Side-chain replacements in a nanobody against an Akkermansia flavodoxin-like protein

The target was a flavodoxin-like domain-containing protein from Akkermansia.

Target sequence: MEITIIYGTETGNSESLAQDARAKLTKLGHQAKVVDMEGMTVEQLKNAGTLLVITSTWGDGEPPTNAEALHQELKDSSEDLSEVSYAVFALGDEFYENFCQAGKDFDSFLECLKAQRLLPVVLSNGDHDDTFPEWVDAIAEKLS

Starting nanobody, numbered sequentially along the chain: EVQLVESGGGLVQAGGSLRLSCVASGIDISLIQMAWYRQPPGNERDWVATILAGFTGYADSVKGRFTVSRDNAKNTLYLQMNSLEPEDTATYYCWDAYYGIWGQGTLVTVSS

Predicted starting complex, target first:
């Protein structure tokens, strides 16, 4: 199955996780690729097949810089993404009022555009939990 | 108004077992991410376990000894703690990841 992994990051953490997910899913026989959210459009997402979103949150709940354009386009879009299956992994810090807001937004926007959720959004407490490997395993199980 | 109330803490001898409960109100925990954290005396709050539809995750220090679960009909999160050790002594908190709500905590003391 073709898997498109997109990431939103300021410091590279989400990109590193995206590469880890690609490596694991590729070893399991999937066709996985990692794509920077910068320059990504909603039209391109329509052909993603299985879409994995890995993103942090910045500022007062804002998406990372490389995710800003896609975040806004998804929010404003009326495209039909009903052929896209997706899951979101959000990196956050429990001490911020807007915990994991960018990830929550992506999850909500994709649902509103009729994309098919594979798993509920995972809201990671950054360096304080180790939920990412379990998320990748759960995705692999859903695709098998 | 979201509220989480932990209970079930107490004094237990090493090797013993204890089950903690976290009753939620104002929120439906059935499809949201819930977690347990603990704060040992004089230390920072540490992640213990996470539960979400489709998977659970555990800190290495508790794998094989602790089990997180929930009863959706009772809107209650559980932590079953077996083979308790003195280093498990802490105040245990439940946490709702979606709204960021913490419970008040329940104290677990494991005596040698």
């Amino acid at each position: 199955m073709e898997i498109t992994i997109i990431y939103g990051t300021e410091t590279g953490n989400s990109e590193s996780l995206a590469q880890d997910a690609r490596a694991k899913l590729t070893k399991l026989g999937h066709q996985a690729k990692v794509v920077d959210m910068e320059g990504m459009t909603v039209e391109q997402l329509k052909n993603a097949g299985t879409l994995l979103v890995i993103t942090s949150t910045w500022g007062d709940g804002e998406p990372p810089t490389n995710a800003e354009a896609l975040h806004q386009e998804l929010k404003d879009s009326s495209e039909d993404l009903s052929e896209v299956s997706y899951a979101v992994f959000a990196l956050g810090d429990e001490f911020y009022e807007n915990f994991c807001q960018a990830g929550k937004d992506f999850d909500s926007f994709l649902e509103c555009l009729k994309a098919q959720r594979l798993l509920p959004v995972v809201l990671s407490n950054g360096d304080h939990d180790d939920t990412f490997p379990e998320w990748v395993d759960a995705i692999a199980e859903k695709l098998s | 108004e979201v509220q989480l109330v932990e209970s079930g803490g107490g004094l237990v001898q090493a090797g013993g077992s204890l089950r903690l409960s976290c009753v939620a109100s104002g929120i439906d925990i059935s499809l949201i991410q819930m977690a347990w954290y603990r704060q040992p005396p004089g230390n920072e709050r540490d992640w213990v376990a996470t539960i979400l539809a489709g998977f659970t995750g555990y800190a290495d220090s508790v794998k094989g000894r602790f089990t997180v679960s929930r009863d959706n009909a009772k809107n209650t999160l559980y932590l079953q703690m077996n083979s308790l050790e003195p280093e498990d002594t802490a105040t245990y908190y439940c946490w709702d990841a979606y709204y960021g709500i913490w419970g008040q905590g329940t104290l677990v003391t494991v005596s040698s």

All structures and binding outcomes described here were computed rather than measured.

The first candidate put asparagine in place of the nanobody's Thr50, a CDR2 residue that rested against the target's Thr131. It underperformed badly in silico and was dropped. The model could no longer place the nanobody with confidence, perhaps because a polar amide suited this spot less well than threonine's compact, branched side chain.

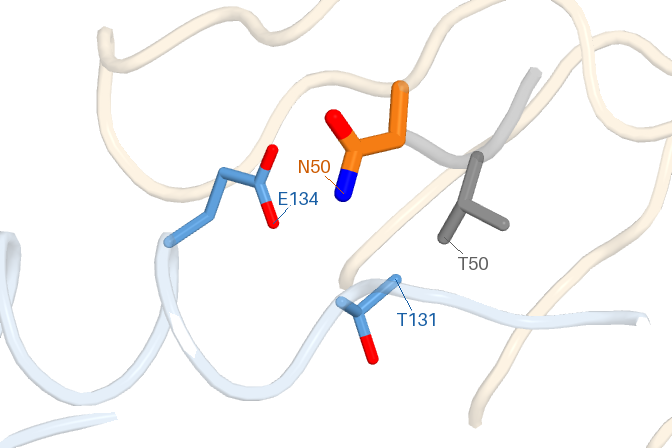
Asparagine in place of Thr50 near the target's Thr131 and Glu134, with the old side chain gray, the new one orange and target residues blue. Dashes in these pictures mark polar contacts in a single prediction; the text counts only contacts that most of the models share.

Next came asparagine in place of Tyr98 in CDR3. The tyrosine lay against the target's Lys104 and hydrogen bonded to it through its own backbone. This candidate ranked higher and became the parent sequence. Asn98 had no lasting contact with the target, so the contacts did not explain the gain.

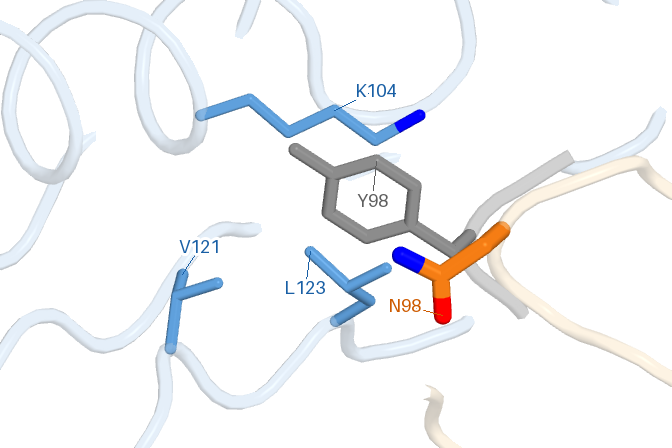
Asparagine in place of Tyr98, with the target's Lys104, Val121 and Leu123.

Glycine was tried in place of CDR2's Ala53, which only grazed the target's Leu119 and Pro120. The result was a much poorer predicted binder, and alanine stayed. No reliable pose emerged. Glycine frees the backbone, so it may have loosened the loop.

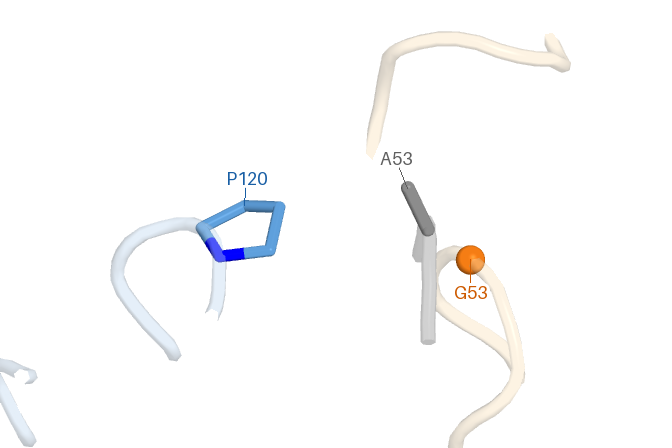
Glycine in place of Ala53, beside the target's Pro120.

Another candidate had arginine in place of Gly100, a CDR3 residue with no consistent target contact. It outperformed the parent sequence by a wide margin in silico and took over that role. Arg100 hydrogen bonded to the backbone of the target's Glu94, Tyr96 and Glu97, and packed against Glu94 and Phe99. Its guanidinium group can donate hydrogen bonds in several directions, which probably suited the carbonyls of this acidic loop.

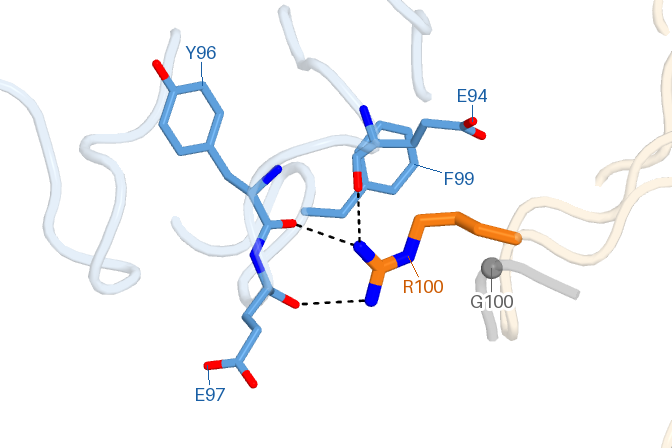
Arginine in place of Gly100, with the target's Glu94, Tyr96, Glu97 and Phe99.

Two replacements then came together: lysine in place of Tyr58 in CDR2 and tyrosine in place of Trp95 in CDR3. Tyr58's backbone hydrogen bonded to the target's Glu134, while Trp95 hydrogen bonded to the target's Glu94 and lay against Phe99 and Asn125. The pair ranked far lower and was discarded. Lys58 merely brushed Glu134, and Tyr95 did the same with Glu94. The nanobody's Tyr37 and Trp102 also lost hydrogen bonds to the target's Asp127 and Glu94, respectively. Losing the broad tryptophan ring was a plausible cause, though neither replacement was isolated.

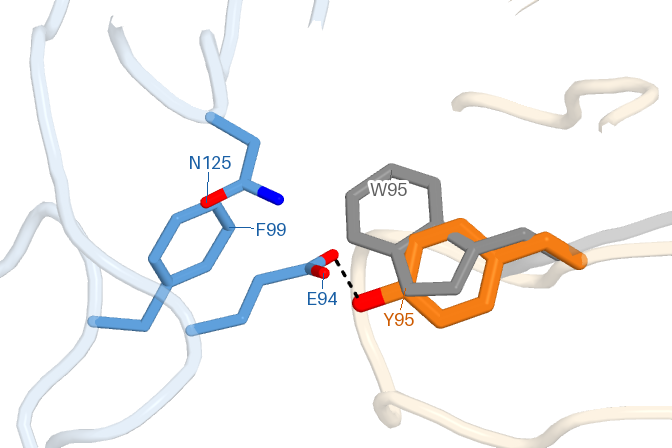
Tyrosine in place of Trp95, with the target's Glu94, Phe99 and Asn125.

Aspartate in place of Tyr58 followed, again changing the residue whose backbone bonded to the target's Glu134. It was expected to hurt considerably and was not kept. Asp58 brought a negative charge close to Glu134, making repulsion the likely problem. Contacts shifted elsewhere too, and the nanobody's Tyr37 lost its bond to the target's Asp127.

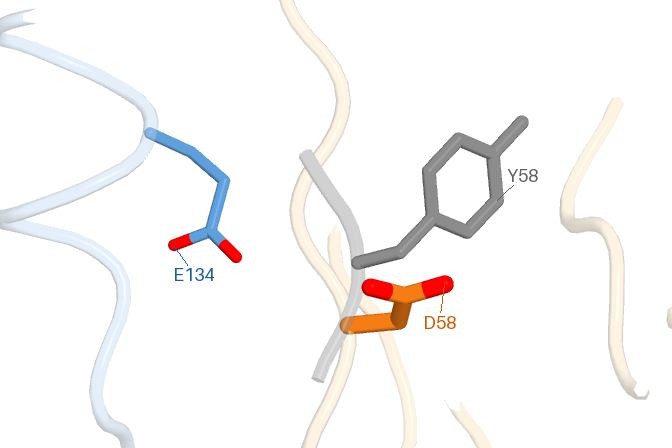
Aspartate in place of Tyr58, near the target's Glu134.

Asparagine was then tried in place of Arg100, which held the backbone of the target's Glu94 loop and touched Phe99. This candidate ranked lower, so arginine remained. Asn100 kept the packing and backbone bond with Glu94 but lost Tyr96, Glu97 and Phe99, presumably for lack of reach. A new salt bridge from the nanobody's Arg45 to Glu94 evidently did not compensate.

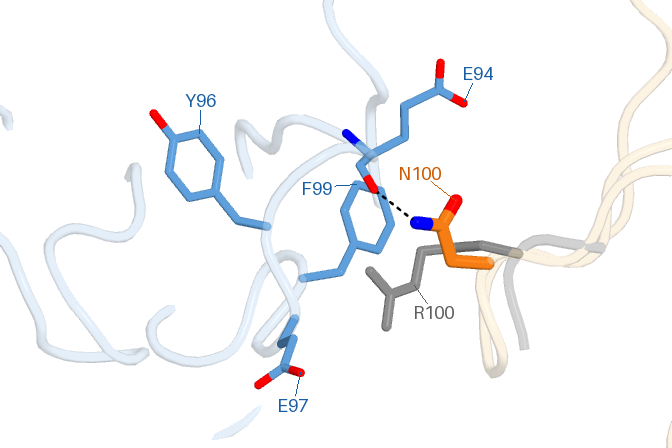
Asparagine in place of Arg100, with the target's Glu94, Tyr96, Glu97 and Phe99.

In CDR2, leucine went in place of Phe55, whose ring sat against the target's Val122 and the helix residues Glu134, Trp135 and Ala138. The candidate fell far behind in silico and was set aside. Its docking was uncertain. In this parent sequence, the flat ring may have covered the patch in a way branched leucine could not.

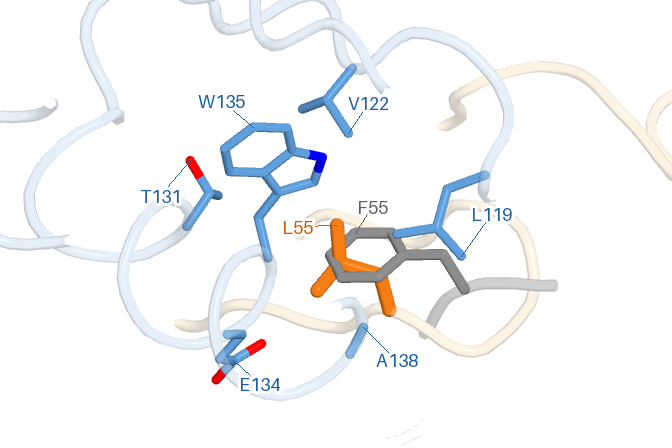
Leucine in place of Phe55, with target residues including Val122, Glu134, Trp135 and Ala138.

The next candidate combined asparagine in place of CDR2's Gly57, which lightly touched the target's Glu134, with methionine in place of Arg100, the contact to the target's Glu94 loop. It was a far poorer predicted binder, and neither replacement was kept. There was no trustworthy pose to inspect. Methionine cannot donate arginine's side-chain hydrogen bonds, but Asn57 could also have contributed.

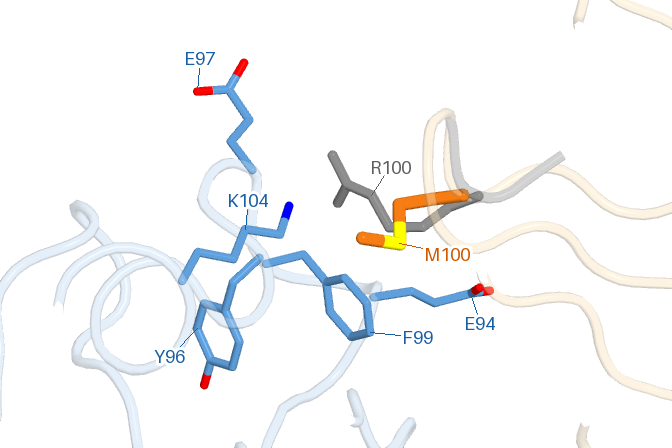
Methionine in place of Arg100, laid onto the earlier design's pose near the target's Glu94, Tyr96, Glu97 and Phe99.

Within CDR3, leucine in place of Ala97 was paired with serine in place of Arg100. Ala97 skimmed the target's Phe99 and Leu123, while Arg100 bonded to the Glu94 loop. The combination underperformed in silico, leaving the parent sequence unchanged. Leu97 did pack against Phe99 and Leu123, but Ser100 only grazed Phe99. The lost backbone bonds may have outweighed the added hydrophobic contact.

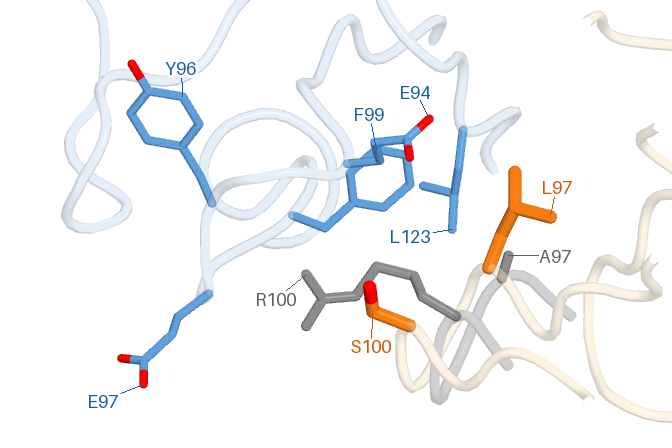
Serine in place of Arg100 and leucine in place of Ala97, with the target's Glu94, Tyr96, Glu97, Phe99 and Leu123.

Leucine in place of Phe55 returned alongside aspartate in place of Arg100, altering the contacts with both the target's Trp135 patch and its Glu94 loop. This candidate ranked much lower and was dropped. The model settled on no dependable arrangement. Aspartate would probably be repelled by the acidic loop, although Leu55 alone had already caused a large fall.

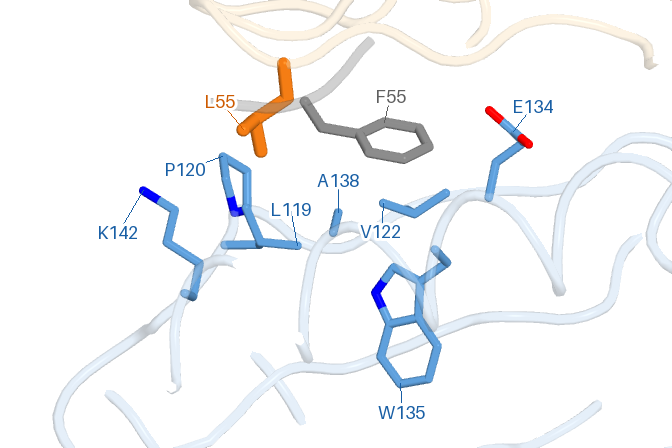
Leucine in place of Phe55, laid onto the earlier design's pose near the target's Val122, Glu134, Trp135 and Ala138.

In CDR1, arginine went in place of Gln33, which lay against the target's Leu123 and hydrogen bonded to its backbone. The replacement was expected to hurt greatly, and glutamine stayed. With no credible pose, the reason was uncertain, but a longer, charged side chain may not have fitted against this strand.

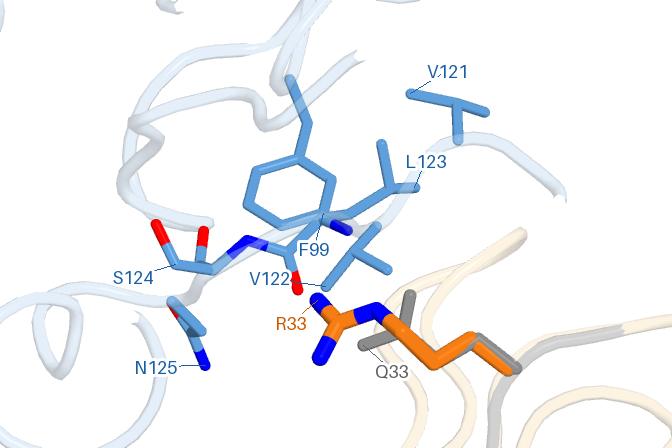
Arginine in place of Gln33, laid onto the earlier design's pose beside the target's Val122, Leu123 and Asn125.

Lysine in place of Arg100 kept the positive charge on the residue bonded to the target's Glu94 loop. It underperformed severely in silico and was not adopted. The nanobody's position became uncertain. Charge alone was apparently insufficient, and arginine's flat, wide hydrogen-bonding group probably mattered.

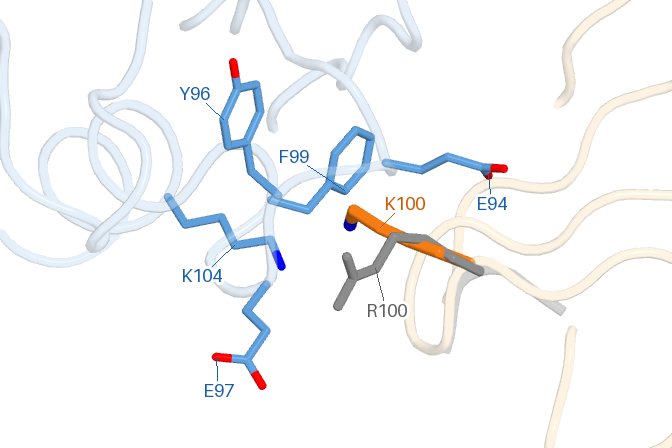
Lysine in place of Arg100, laid onto the earlier design's pose near the target's Glu94, Tyr96, Glu97 and Phe99.

Leucine was tried in place of Gly57, which had only a glancing contact with the target's Glu134. This was a better predicted binder and became the parent sequence. Leu57 packed against Glu134, while the nanobody's Phe55 traded its contacts with the target's Glu134 and Trp135 for one with Leu119. Leucine likely supplied nonpolar surface against the helix where glycine offered little.

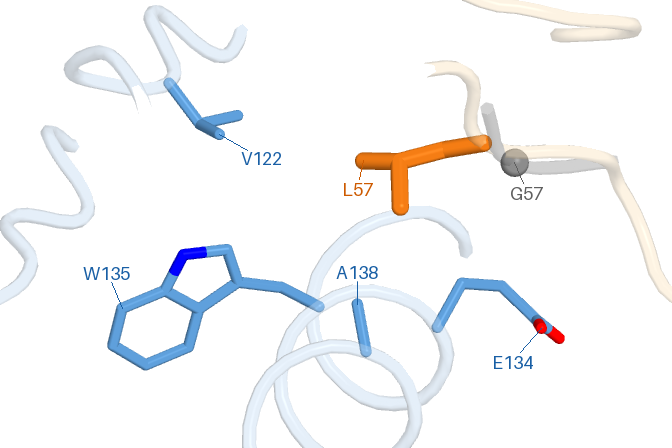
Leucine in place of Gly57, with the target's Val122, Glu134, Trp135 and Ala138.

Alanine in place of Phe55 then came with lysine in place of Tyr58. By now Phe55 rested on the target's Leu119 and Ala138, and Tyr58 hardly reached Glu134. The pair ranked higher, and both entered the parent sequence. Ala55 just brushed Leu119 and Lys58 just brushed Glu134, but the nanobody's Leu57 and Ala97 gained packing on the target's Trp135 and Leu123, respectively. Removing the ring may have made room for Leu57, and lysine may have suited the acidic surroundings. Neither could be credited separately.

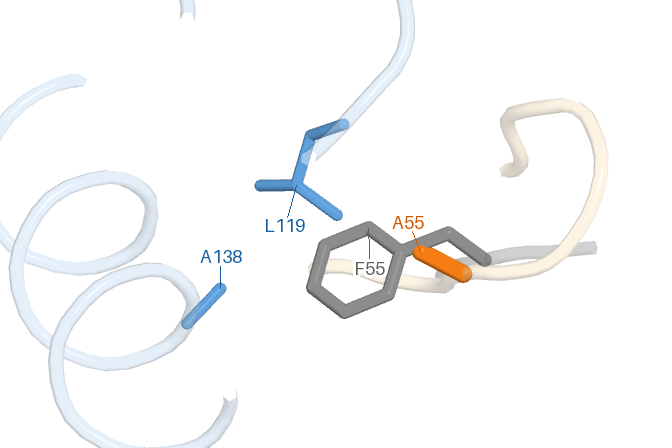
Alanine in place of Phe55, with the target's Leu119 and Ala138.

Tyrosine was tried in place of Arg100, which now bonded to the backbone of the target's Glu94 and Tyr96 and packed on Glu94 and Phe99. The candidate was a poorer predicted binder, so arginine was retained. Tyr100 preserved that packing but lost the hydrogen bonds, suggesting that bulk alone could not do the job.

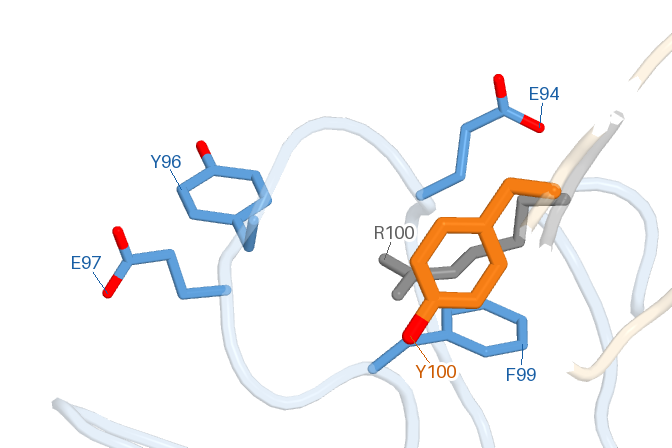
Tyrosine in place of Arg100, with the target's Glu94, Tyr96, Glu97 and Phe99.

Glutamine went in place of Trp95, which still bonded to the target's Glu94 and lay against Phe99 and Asn125. It ranked far lower and was discarded. No convincing pose was found. Glutamine can donate a hydrogen bond, but probably could not substitute for the large aromatic surface.

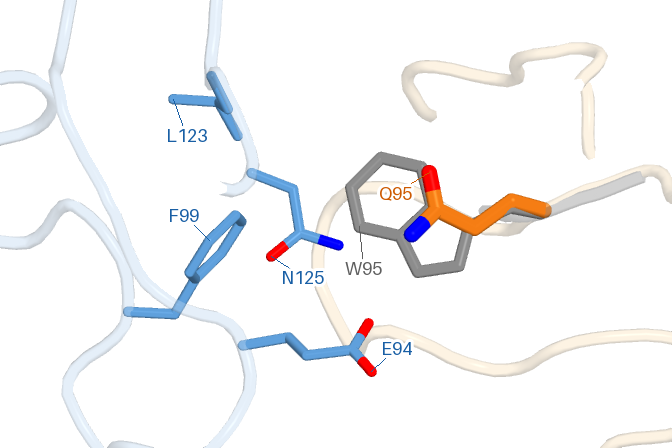
Glutamine in place of Trp95, laid onto the earlier design's pose near the target's Glu94, Phe99, Leu123 and Asn125.

The best design overall carried Ala55, Leu57, Lys58, Asn98 and Arg100. It ranked far higher than the starting nanobody and had a confidently predicted interface.

Final sequence: EVQLVESGGGLVQAGGSLRLSCVASGIDISLIQMAWYRQPPGNERDWVATILAGATLKADSVKGRFTVSRDNAKNTLYLQMNSLEPEDTATYYCWDANYRIWGQGTLVTVSS

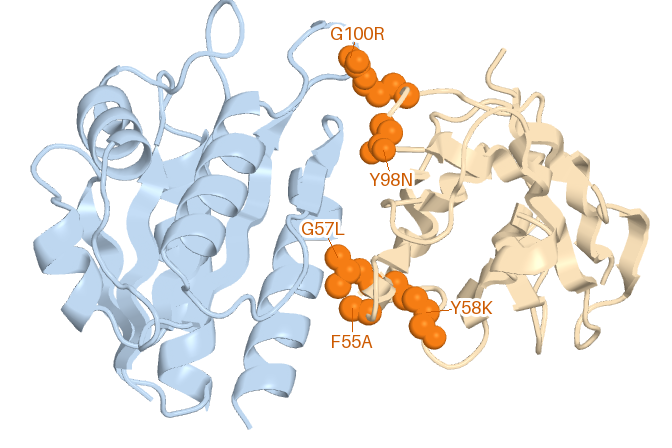
The whole final complex, with the target pale blue, the nanobody pale orange and side chains that differ from the start as orange spheres.

At the target's Glu94 loop, the predictions favored arginine at nanobody position 100 for backbone hydrogen bonds, and tryptophan at 95 to bond to Glu94 and cover Phe99. The nanobody's framework added bonds from Trp102 to Glu94 and from Tyr37 to the target's Asp127. Along the target's Val122 and Leu123, the favored design kept the nanobody's Gln33 as a backbone partner, with Leu52 and Ala97 providing nonpolar packing. Against the target's Glu134 helix, it used the nanobody's Trp47 and a hydrophobic Leu57, plus a salt bridge from Lys63.

The predictions argued against replacing the nanobody's Arg100, even with lysine, or shrinking Trp95. They also disfavored an acid at 58, arginine at 33, asparagine at 50 and glycine at 53. Position 55 appeared to depend on its neighbors: leucine fared badly beside Gly57, whereas alanine was accepted together with Leu57 and Lys58.